Side-chain swaps in a nanobody against ATP phosphoribosyltransferase

Target, from ATP phosphoribosyltransferase: MATAAAAATLTRFKLVFFVPPASLAACKTAIFAAGAGCYPGPGNYTEVCWTTLGTGQFRPGDSAKPANGAVGKLEVLEEVRVETLCQGEEVVRRAVEALKSAHPYEEVAYDIVKLEDF

Starting nanobody: EVQLVESGGGVVQPGGSLRLSCAASGFTGGIRLVYWYRQAAGIERELIASIIGEDLTLYVDSVKGRFTISRDNSENTMYLQMNSLRAEDTGLYYCATAYFEDGVVEIVWGQGTLVTVSS

The predicted pose of the binder on its target:
């Protein structure tokens, strides 16, 4: 484990993504293997994330090759919003690569948010 | 049906080497995620090495520098080369991967291969 001082100097990012519930476990396994969800405190918590079940929607455009649904038709489905911490640019890059490798969709919905230290 | 079968476990002296293999069959795509887990008696299974995406390899500190994970896509086989083995490496070793079918990605596990390091 990095020292507390070294961990405190790393830039922190929040990874947010959306995944159908049946594929949630595969995505979590991949991003945690890449180093997401690790906190630097003395408790050394790992595999930390927050999940929220919700409803997502999208309408595939004319050029889409949807795994489910049809071009031009609105799809409405259950999805889980996942949030987890990535400490350092290398961890966030690895976590995104892992997510894309494990996610059922070719076009993965995710966001990276840079966090401030107060 | 995707199946993973590990092989290559056995009894070895401290300082010795073993190469574990994990043959994958019954899936329609390449192997993009490779995981090796280790389970010692009385302990929860732990991830020790992984390949993520094309080339990213990651190891836990206890095996880094001694173990090498690899994949041969032409044989649909995953490997774990274990060098400089120690008594604490004794345990049941599992491979795992993720596979996509019908819009869902799930983790598939092998049945495990036993490694015993003793003099």
């Amino acid at each position: 484990m990095a020292t507390a001082a070294a961990a405190a100097t790393l830039t922190r990012f929040k990874l947010v993504f959306f995944v159908p519930p049946a594929s949630l476990a595969a995505c979590k396994t991949a991003i945690f293997a890449a180093g997401a969800g690790c906190y630097p405190g003395p408790g050394n918590y790992t595999e930390v994330c927050w999940t929220t079940l919700g409803t997502g929607q999208f309408r595939p455009g004319d050029s889409a090759k949807p795994a489910n649904g049809a071009v031009g038709k609105l799809e409405v489905l259950e999805e889980v919003r996942v949030e987890t911490l990535c400490q350092g640019e290398e961890v966030v890059r690895r976590a995104v690569e892992a997510l894309k490798s494990a996610h059922p969709y070719e076009e993965v919905a995710y966001d990276i948010v840079k966090l401030e230290d107060f | 049906e995707v199946q993973l079968v590990e092989s290559g476990g056995g009894v070895v002296q401290p300082g010795g080497s073993l190469r574990l293999s994990c043959a994958a069959s019954g899936f329609t795509g390449g192997i993009r995620l490779v995981y090796w887990y280790r389970q010692a008696a009385g302990i929860e299974r732990e991830l020790i090495a992984s390949i993520i995406g094309e080339d990213l390899t990651l190891y836990v500190d206890s095996v880094k520098g001694r173990f090498t994970i690899s994949r041969d896509n032409s044989e649909n086989t995953m490997y774990l080369q274990m060098n400089s083995l120690r008594a604490e490496d004794t345990g049941l070793y599992y491979c795992a991967t993720a596979y996509f079918e019908d819009g869902v990605v799930e983790i598939v596990w092998g049945q495990g291969t036993l490694v015993t390091v003793s003099s």

The site is mostly helical and rich in alanine. In the binder's CDR1, L33 rests on target S101 and A102, and Y35 on target T29 and A33. From CDR2, I52, L56 and L58 cover target A33, A34, R94, E97 and A98. CDR3 reaches target A22, S23, A26, T29, A102 and loop residue P104.

Numbering runs sequentially along each chain, and residues belong to the binder unless marked as the target's. All structures and binding changes here are computational predictions, not experimental observations.

1. G103F with V105L ranks far worse than the starting design. V105 lies against target A26, A102 and P104, while G103 only grazes the surface. Leucine may be too long for that spot, but the candidate has no reliable pose to show it.

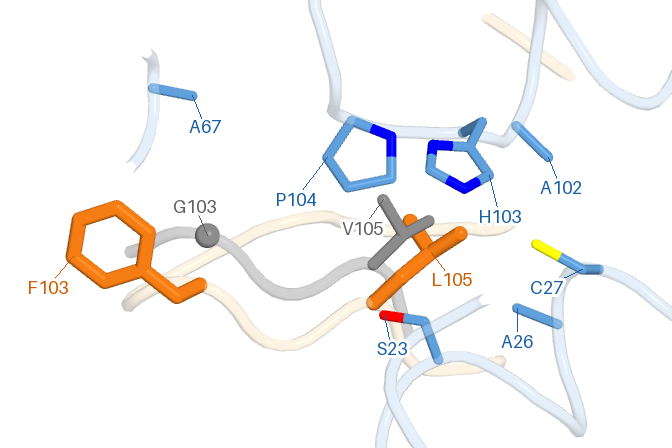
G103F and V105L near target S23, A26, A102 and P104, with old side chains gray, new ones orange and target residues blue. The close-ups each come from a single predicted structure, whose polar contacts are dashed; the text goes by what most predictions agree on, which may be fewer bonds.

2. V104A and E106R also rank far worse than the start. V104 covers target A22, and E106 hardly reaches target A26. Alanine may give up useful packing, although the new contacts are uncertain.

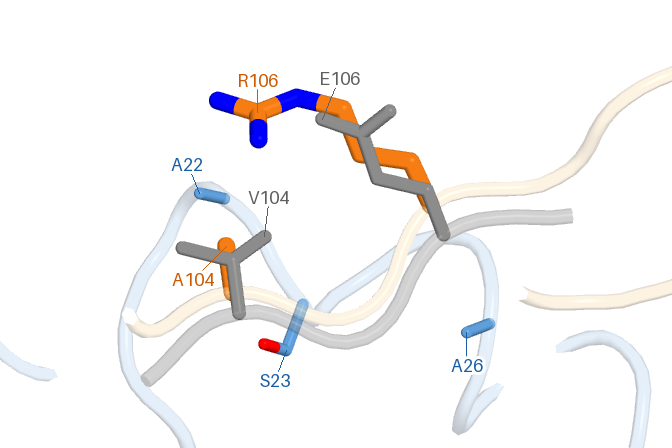
V104A and E106R beside target A22, S23 and A26.

3. Pairing R32S with G53R gives a much worse ranking. Both original residues skim target S101, and G53 also lies near target E97. Arginine might complement that glutamate, yet no dependable pose emerges, perhaps for lack of room.

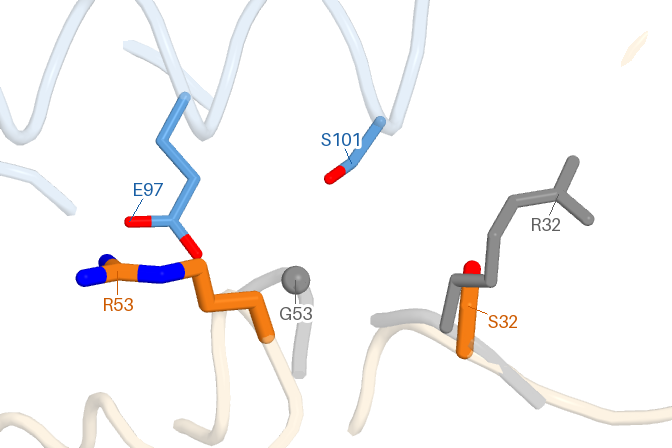
R32S and G53R, overlaid on the earlier pose, near target E97 and S101.

4. The candidate carrying I52V and L58F ranks far worse. I52 spans target A33, A34, E97 and A98, and L58 meets target A34 and R94. Shrinking one while enlarging the other could spoil their shared fit, though the candidate's placement is unclear.

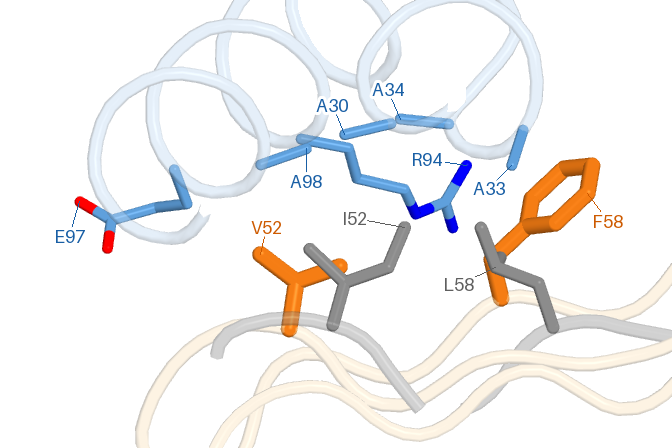
I52V and L58F against target A33, A34, R94, E97 and A98.

5. I52V, now with E106D, again ranks far worse and has no trustworthy pose. Each swap removes one carbon. Since E106 is peripheral, lost packing at position 52 is the likelier cause, but neither swap is tested alone.

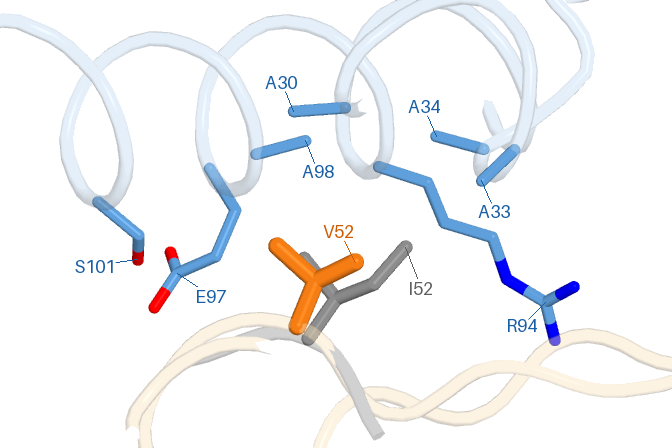
I52V among target A33, A34, E97 and A98.

6. With L56Y and L58Y, the design ranks much worse. Both leucines lean on target R94. Two rigid rings may crowd that area, although where they would settle is unresolved.

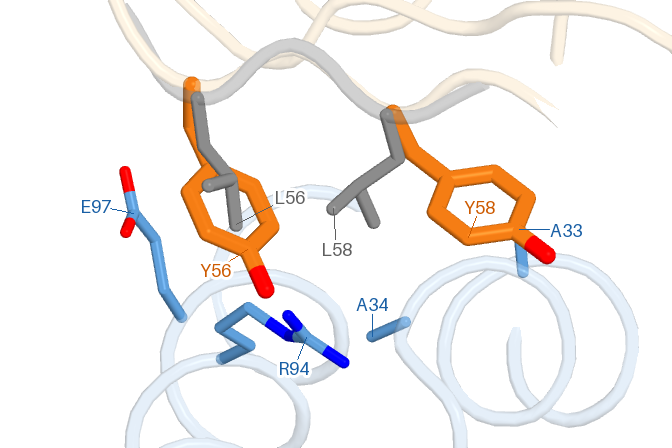
L56Y and L58Y, overlaid on the earlier pose, near target A34, R94 and E97.

7. G53S with L58V ranks far better, and both swaps carry forward in the new running best. The serine hydroxyl suits a carboxylate, and S53 hydrogen-bonds to and presses against target E97, which glycine scarcely reached. The shorter V58 largely withdraws from the surface, and I52 leaves target A34. Meanwhile R32 gains a hydrogen bond to the backbone of target H103, Y35 gains one to that of target A30, and L33 also meets that alanine. The binder appears to reseat, though neither swap can take sole credit.

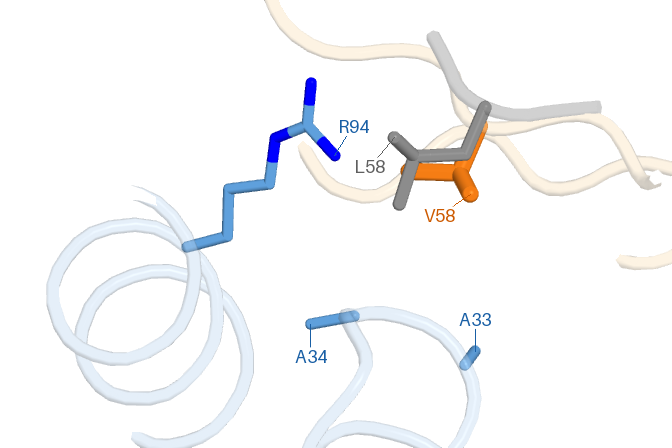
L58V beside target A33, A34 and R94.

8. R32I and S53R rank far worse than the new running best. They remove the side chains that hydrogen-bond to the backbone of target S101 and H103 (R32) and to target E97 (S53). The pose is uncertain, but isoleucine's side chain cannot form such bonds.

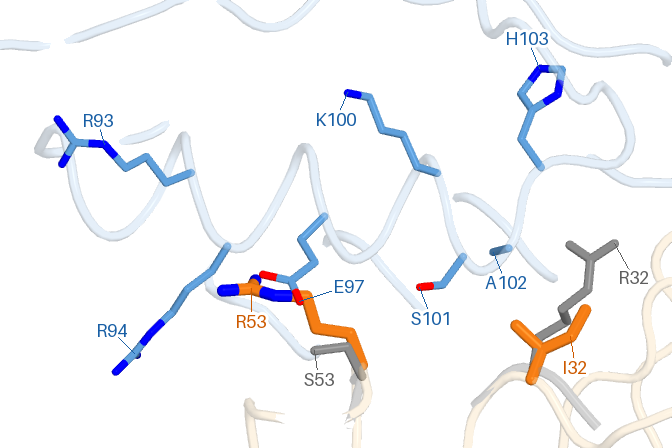
R32I and S53R, overlaid on the earlier pose, near target E97, S101 and H103.

9. A far worse ranking follows L56W and F100I. I100 still touches target P104, but W56 lies on target R93 and R94, where leucine covered target R94 and E97. Despite added packing elsewhere, the hydrogen bonds from R32 to target H103 and Y35 to target A30 disappear, suggesting a less favorable seating.

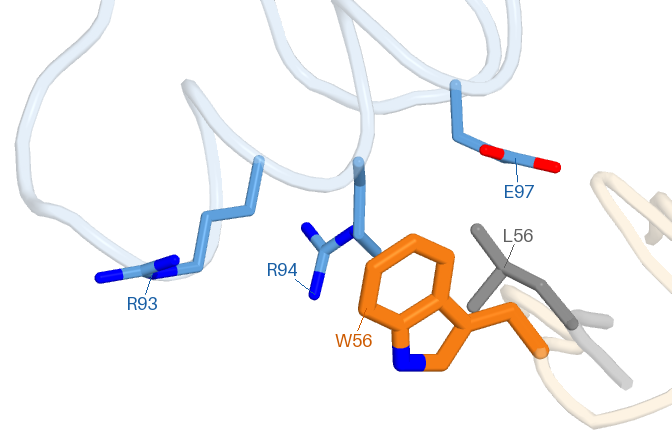
L56W against target R93, R94 and E97.

10. R32H combined with V104W ranks much worse and yields no convincing pose. Histidine probably cannot reach both of R32's backbone partners, and tryptophan may be too bulky for V104's place on target A22.

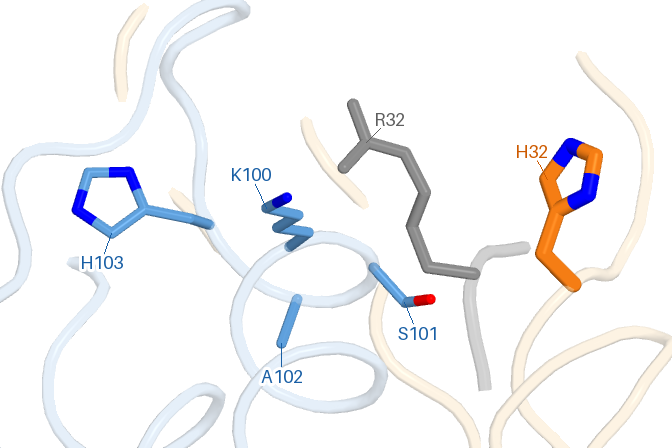
R32H, overlaid on the earlier pose, near target S101 and H103.

11. Swapping in L56S and V105H makes the ranking far worse. Both replace hydrophobic packing residues with more polar ones. Histidine seems poorly matched to target A26, A102 and P104, although the new contacts cannot be assigned.

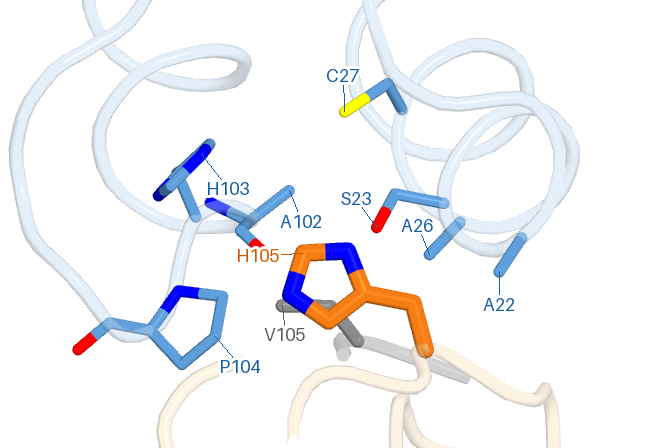
V105H among target S23, A26, A102 and P104.

12. R32S with Y35F ranks far worse. S32 loses both backbone hydrogen bonds and only brushes target S101. F35 keeps its ring on target T29 and A33 but, lacking a hydroxyl, merely touches target A30 where tyrosine bonded to it. Since the ring's packing survives, the lost hydrogen bonds are the likely cost.

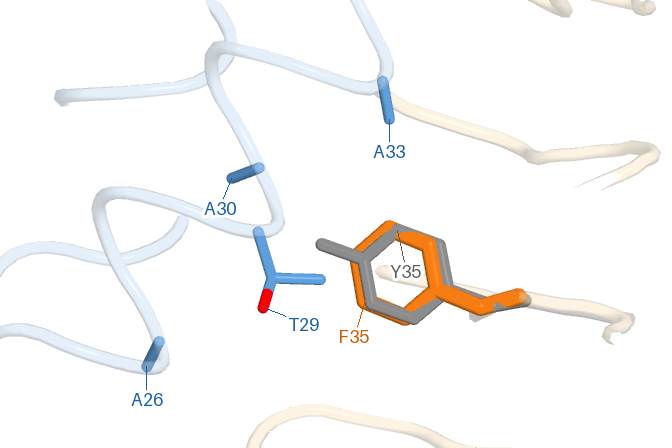
Y35F beside target T29, A30 and A33.

13. The R32D and G103R candidate ranks much worse, with no settled pose. Aspartate cannot donate R32's hydrogen bonds to the target backbone. The slight contacts of G103 say little about arginine's effect there.

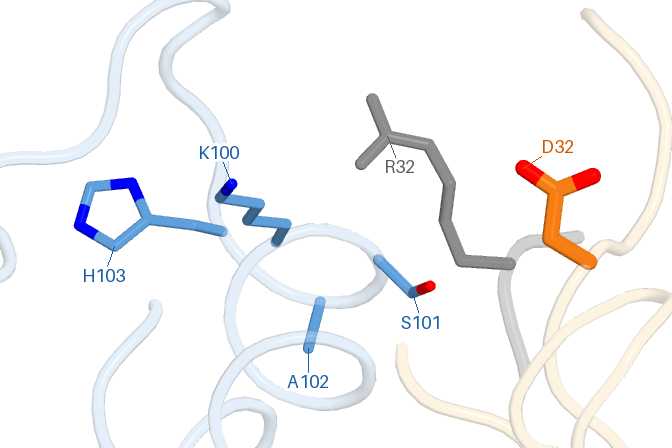
R32D, overlaid on the earlier pose, near target K100, S101 and H103.

14. L56D and V105A together rank far worse. D56 gains a salt bridge to target R94. A105 keeps its backbone hydrogen bond to target S23 but no longer reaches target A26, A102 or P104, and R32 loses both its hydrogen bonds. The salt bridge apparently cannot offset these losses.

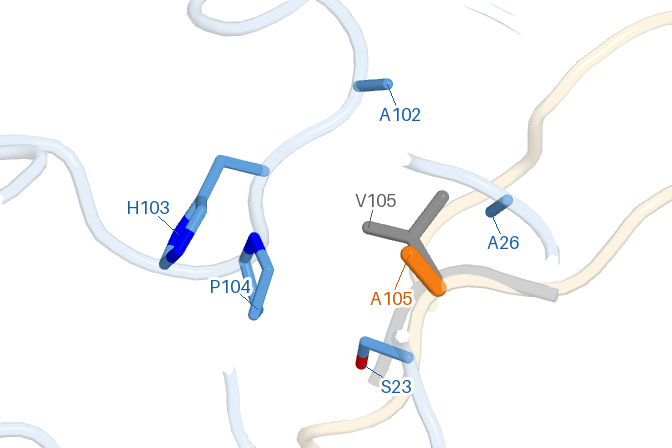
V105A near target S23, A26, A102 and P104.

15. With R32K and V105D, the ranking is again far worse. Lysine keeps the charge but neither hydrogen bond, suggesting that arginine's branched tip matters. D105 hydrogen-bonds to target S23 and, backbone to backbone, to target A22, but abandons valine's hydrophobic patch. V104 also loses its packing on target A22.

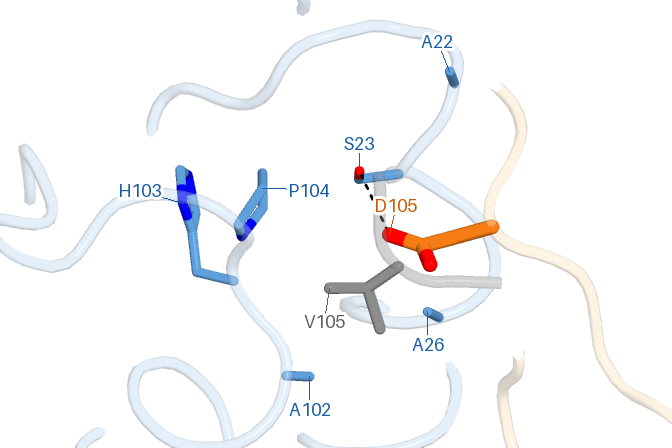
V105D near target A22, S23, A26 and P104.

16. Y35H plus L56Y ranks much worse and cannot be placed reliably. Histidine may fall short of Y35's hydrogen bond to target A30, and tyrosine may fit target R94 and E97 less well than leucine does.

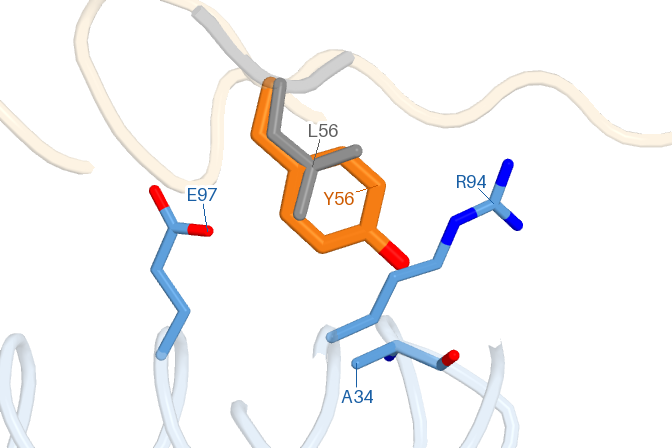
L56Y, overlaid on the earlier pose, near target R94 and E97.

17. V58H and V105F leave the design ranking far worse. V58 makes little contact, whereas V105 nestles among three nonpolar target residues. A ring may be too large at either position, though the geometry is uncertain.

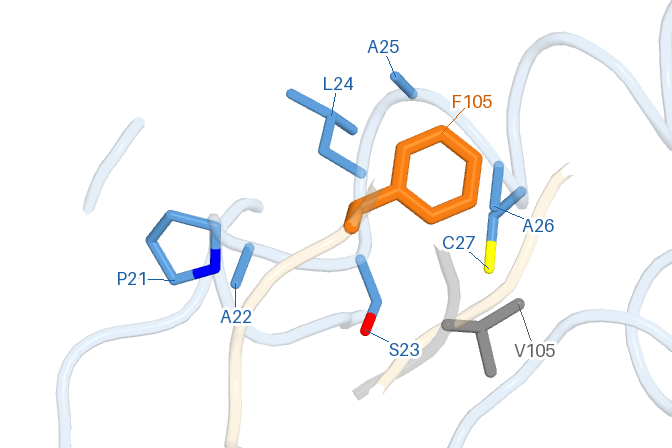
V105F, overlaid on the earlier pose, near target A22, S23 and A26.

18. The pair L33E and E106K ranks far worse, without a credible pose. L33 sits against target A30, S101 and A102, where burying a carboxylate would probably be costly. The marginal contacts of E106 do not reveal what its charge reversal contributes.

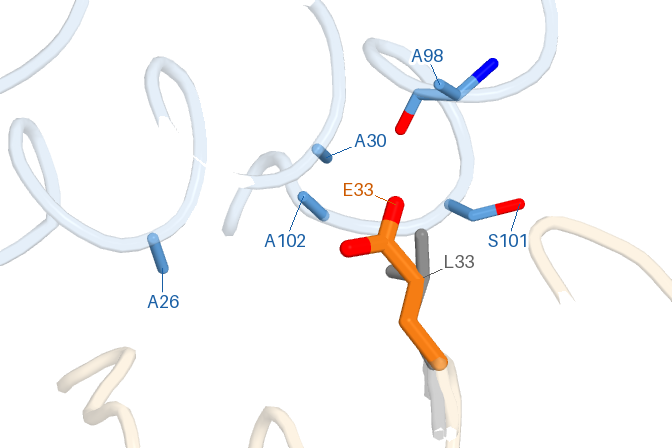
L33E, overlaid on the earlier pose, near target A30, S101 and A102.

19. L33I with I107M ranks better, and both swaps are kept. I33 holds target S101 and A102 but releases target A30, while M107 covers target A26 and T29 as isoleucine did. I52 regains target A34, and Y35 leaves target A33. Both swaps preserve hydrophobic character, but the contacts do not clearly explain the gain.

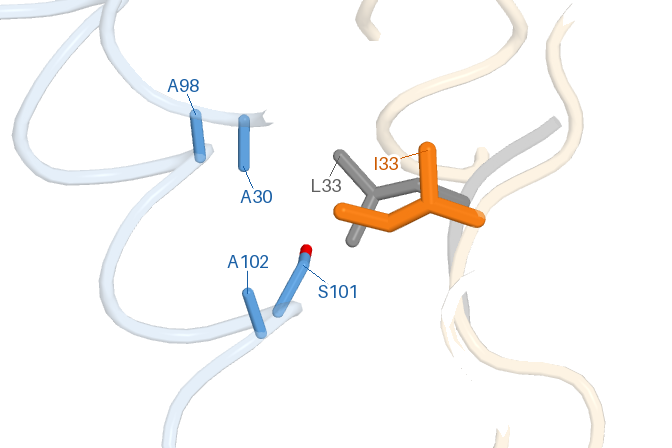
L33I among target A30, A98, S101 and A102.

The best design overall carries L33I, G53S, L58V and I107M. It ranks far better than the start, and its interface is predicted with confidence.

Final nanobody: EVQLVESGGGVVQPGGSLRLSCAASGFTGGIRIVYWYRQAAGIERELIASIISEDLTVYVDSVKGRFTISRDNSENTMYLQMNSLRAEDTGLYYCATAYFEDGVVEMVWGQGTLVTVSS

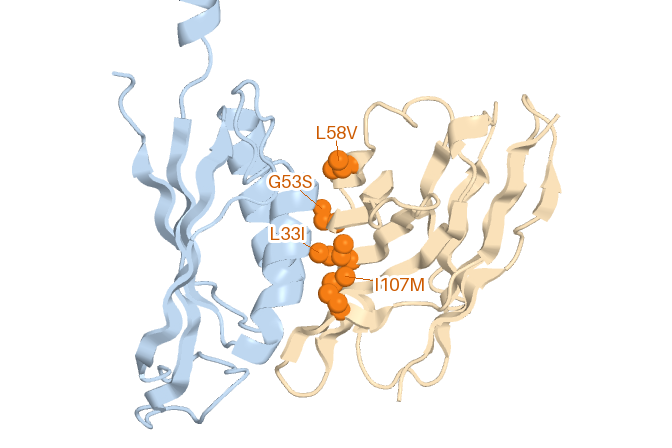
The final complex, with the target pale blue, the binder pale orange and side chains that differ from the start as orange spheres.

Against this target, the predictions favor moderately sized hydrophobic side chains on the alanine-rich helices: isoleucine or leucine at binder position 33, isoleucine at 52, valine at 104 and 105, and methionine or isoleucine at 107. Leucine at 56 covers target R94 and E97, with a compact valine nearby at 58. Hydrogen bonds appear to anchor this packing, from R32 to the backbone of target S101 and H103, from Y35 to the backbone of target A30, and from S53 to target E97.

The predictions disfavor replacing R32, Y35 or V105, shortening I52, placing rings at 56 or 58, and putting arginine at 53 or glutamate at 33. Because every candidate changes two residues, these preferences are inferences, best supported at positions 32, 56 and 105, where many different replacements all accompany a worse ranking.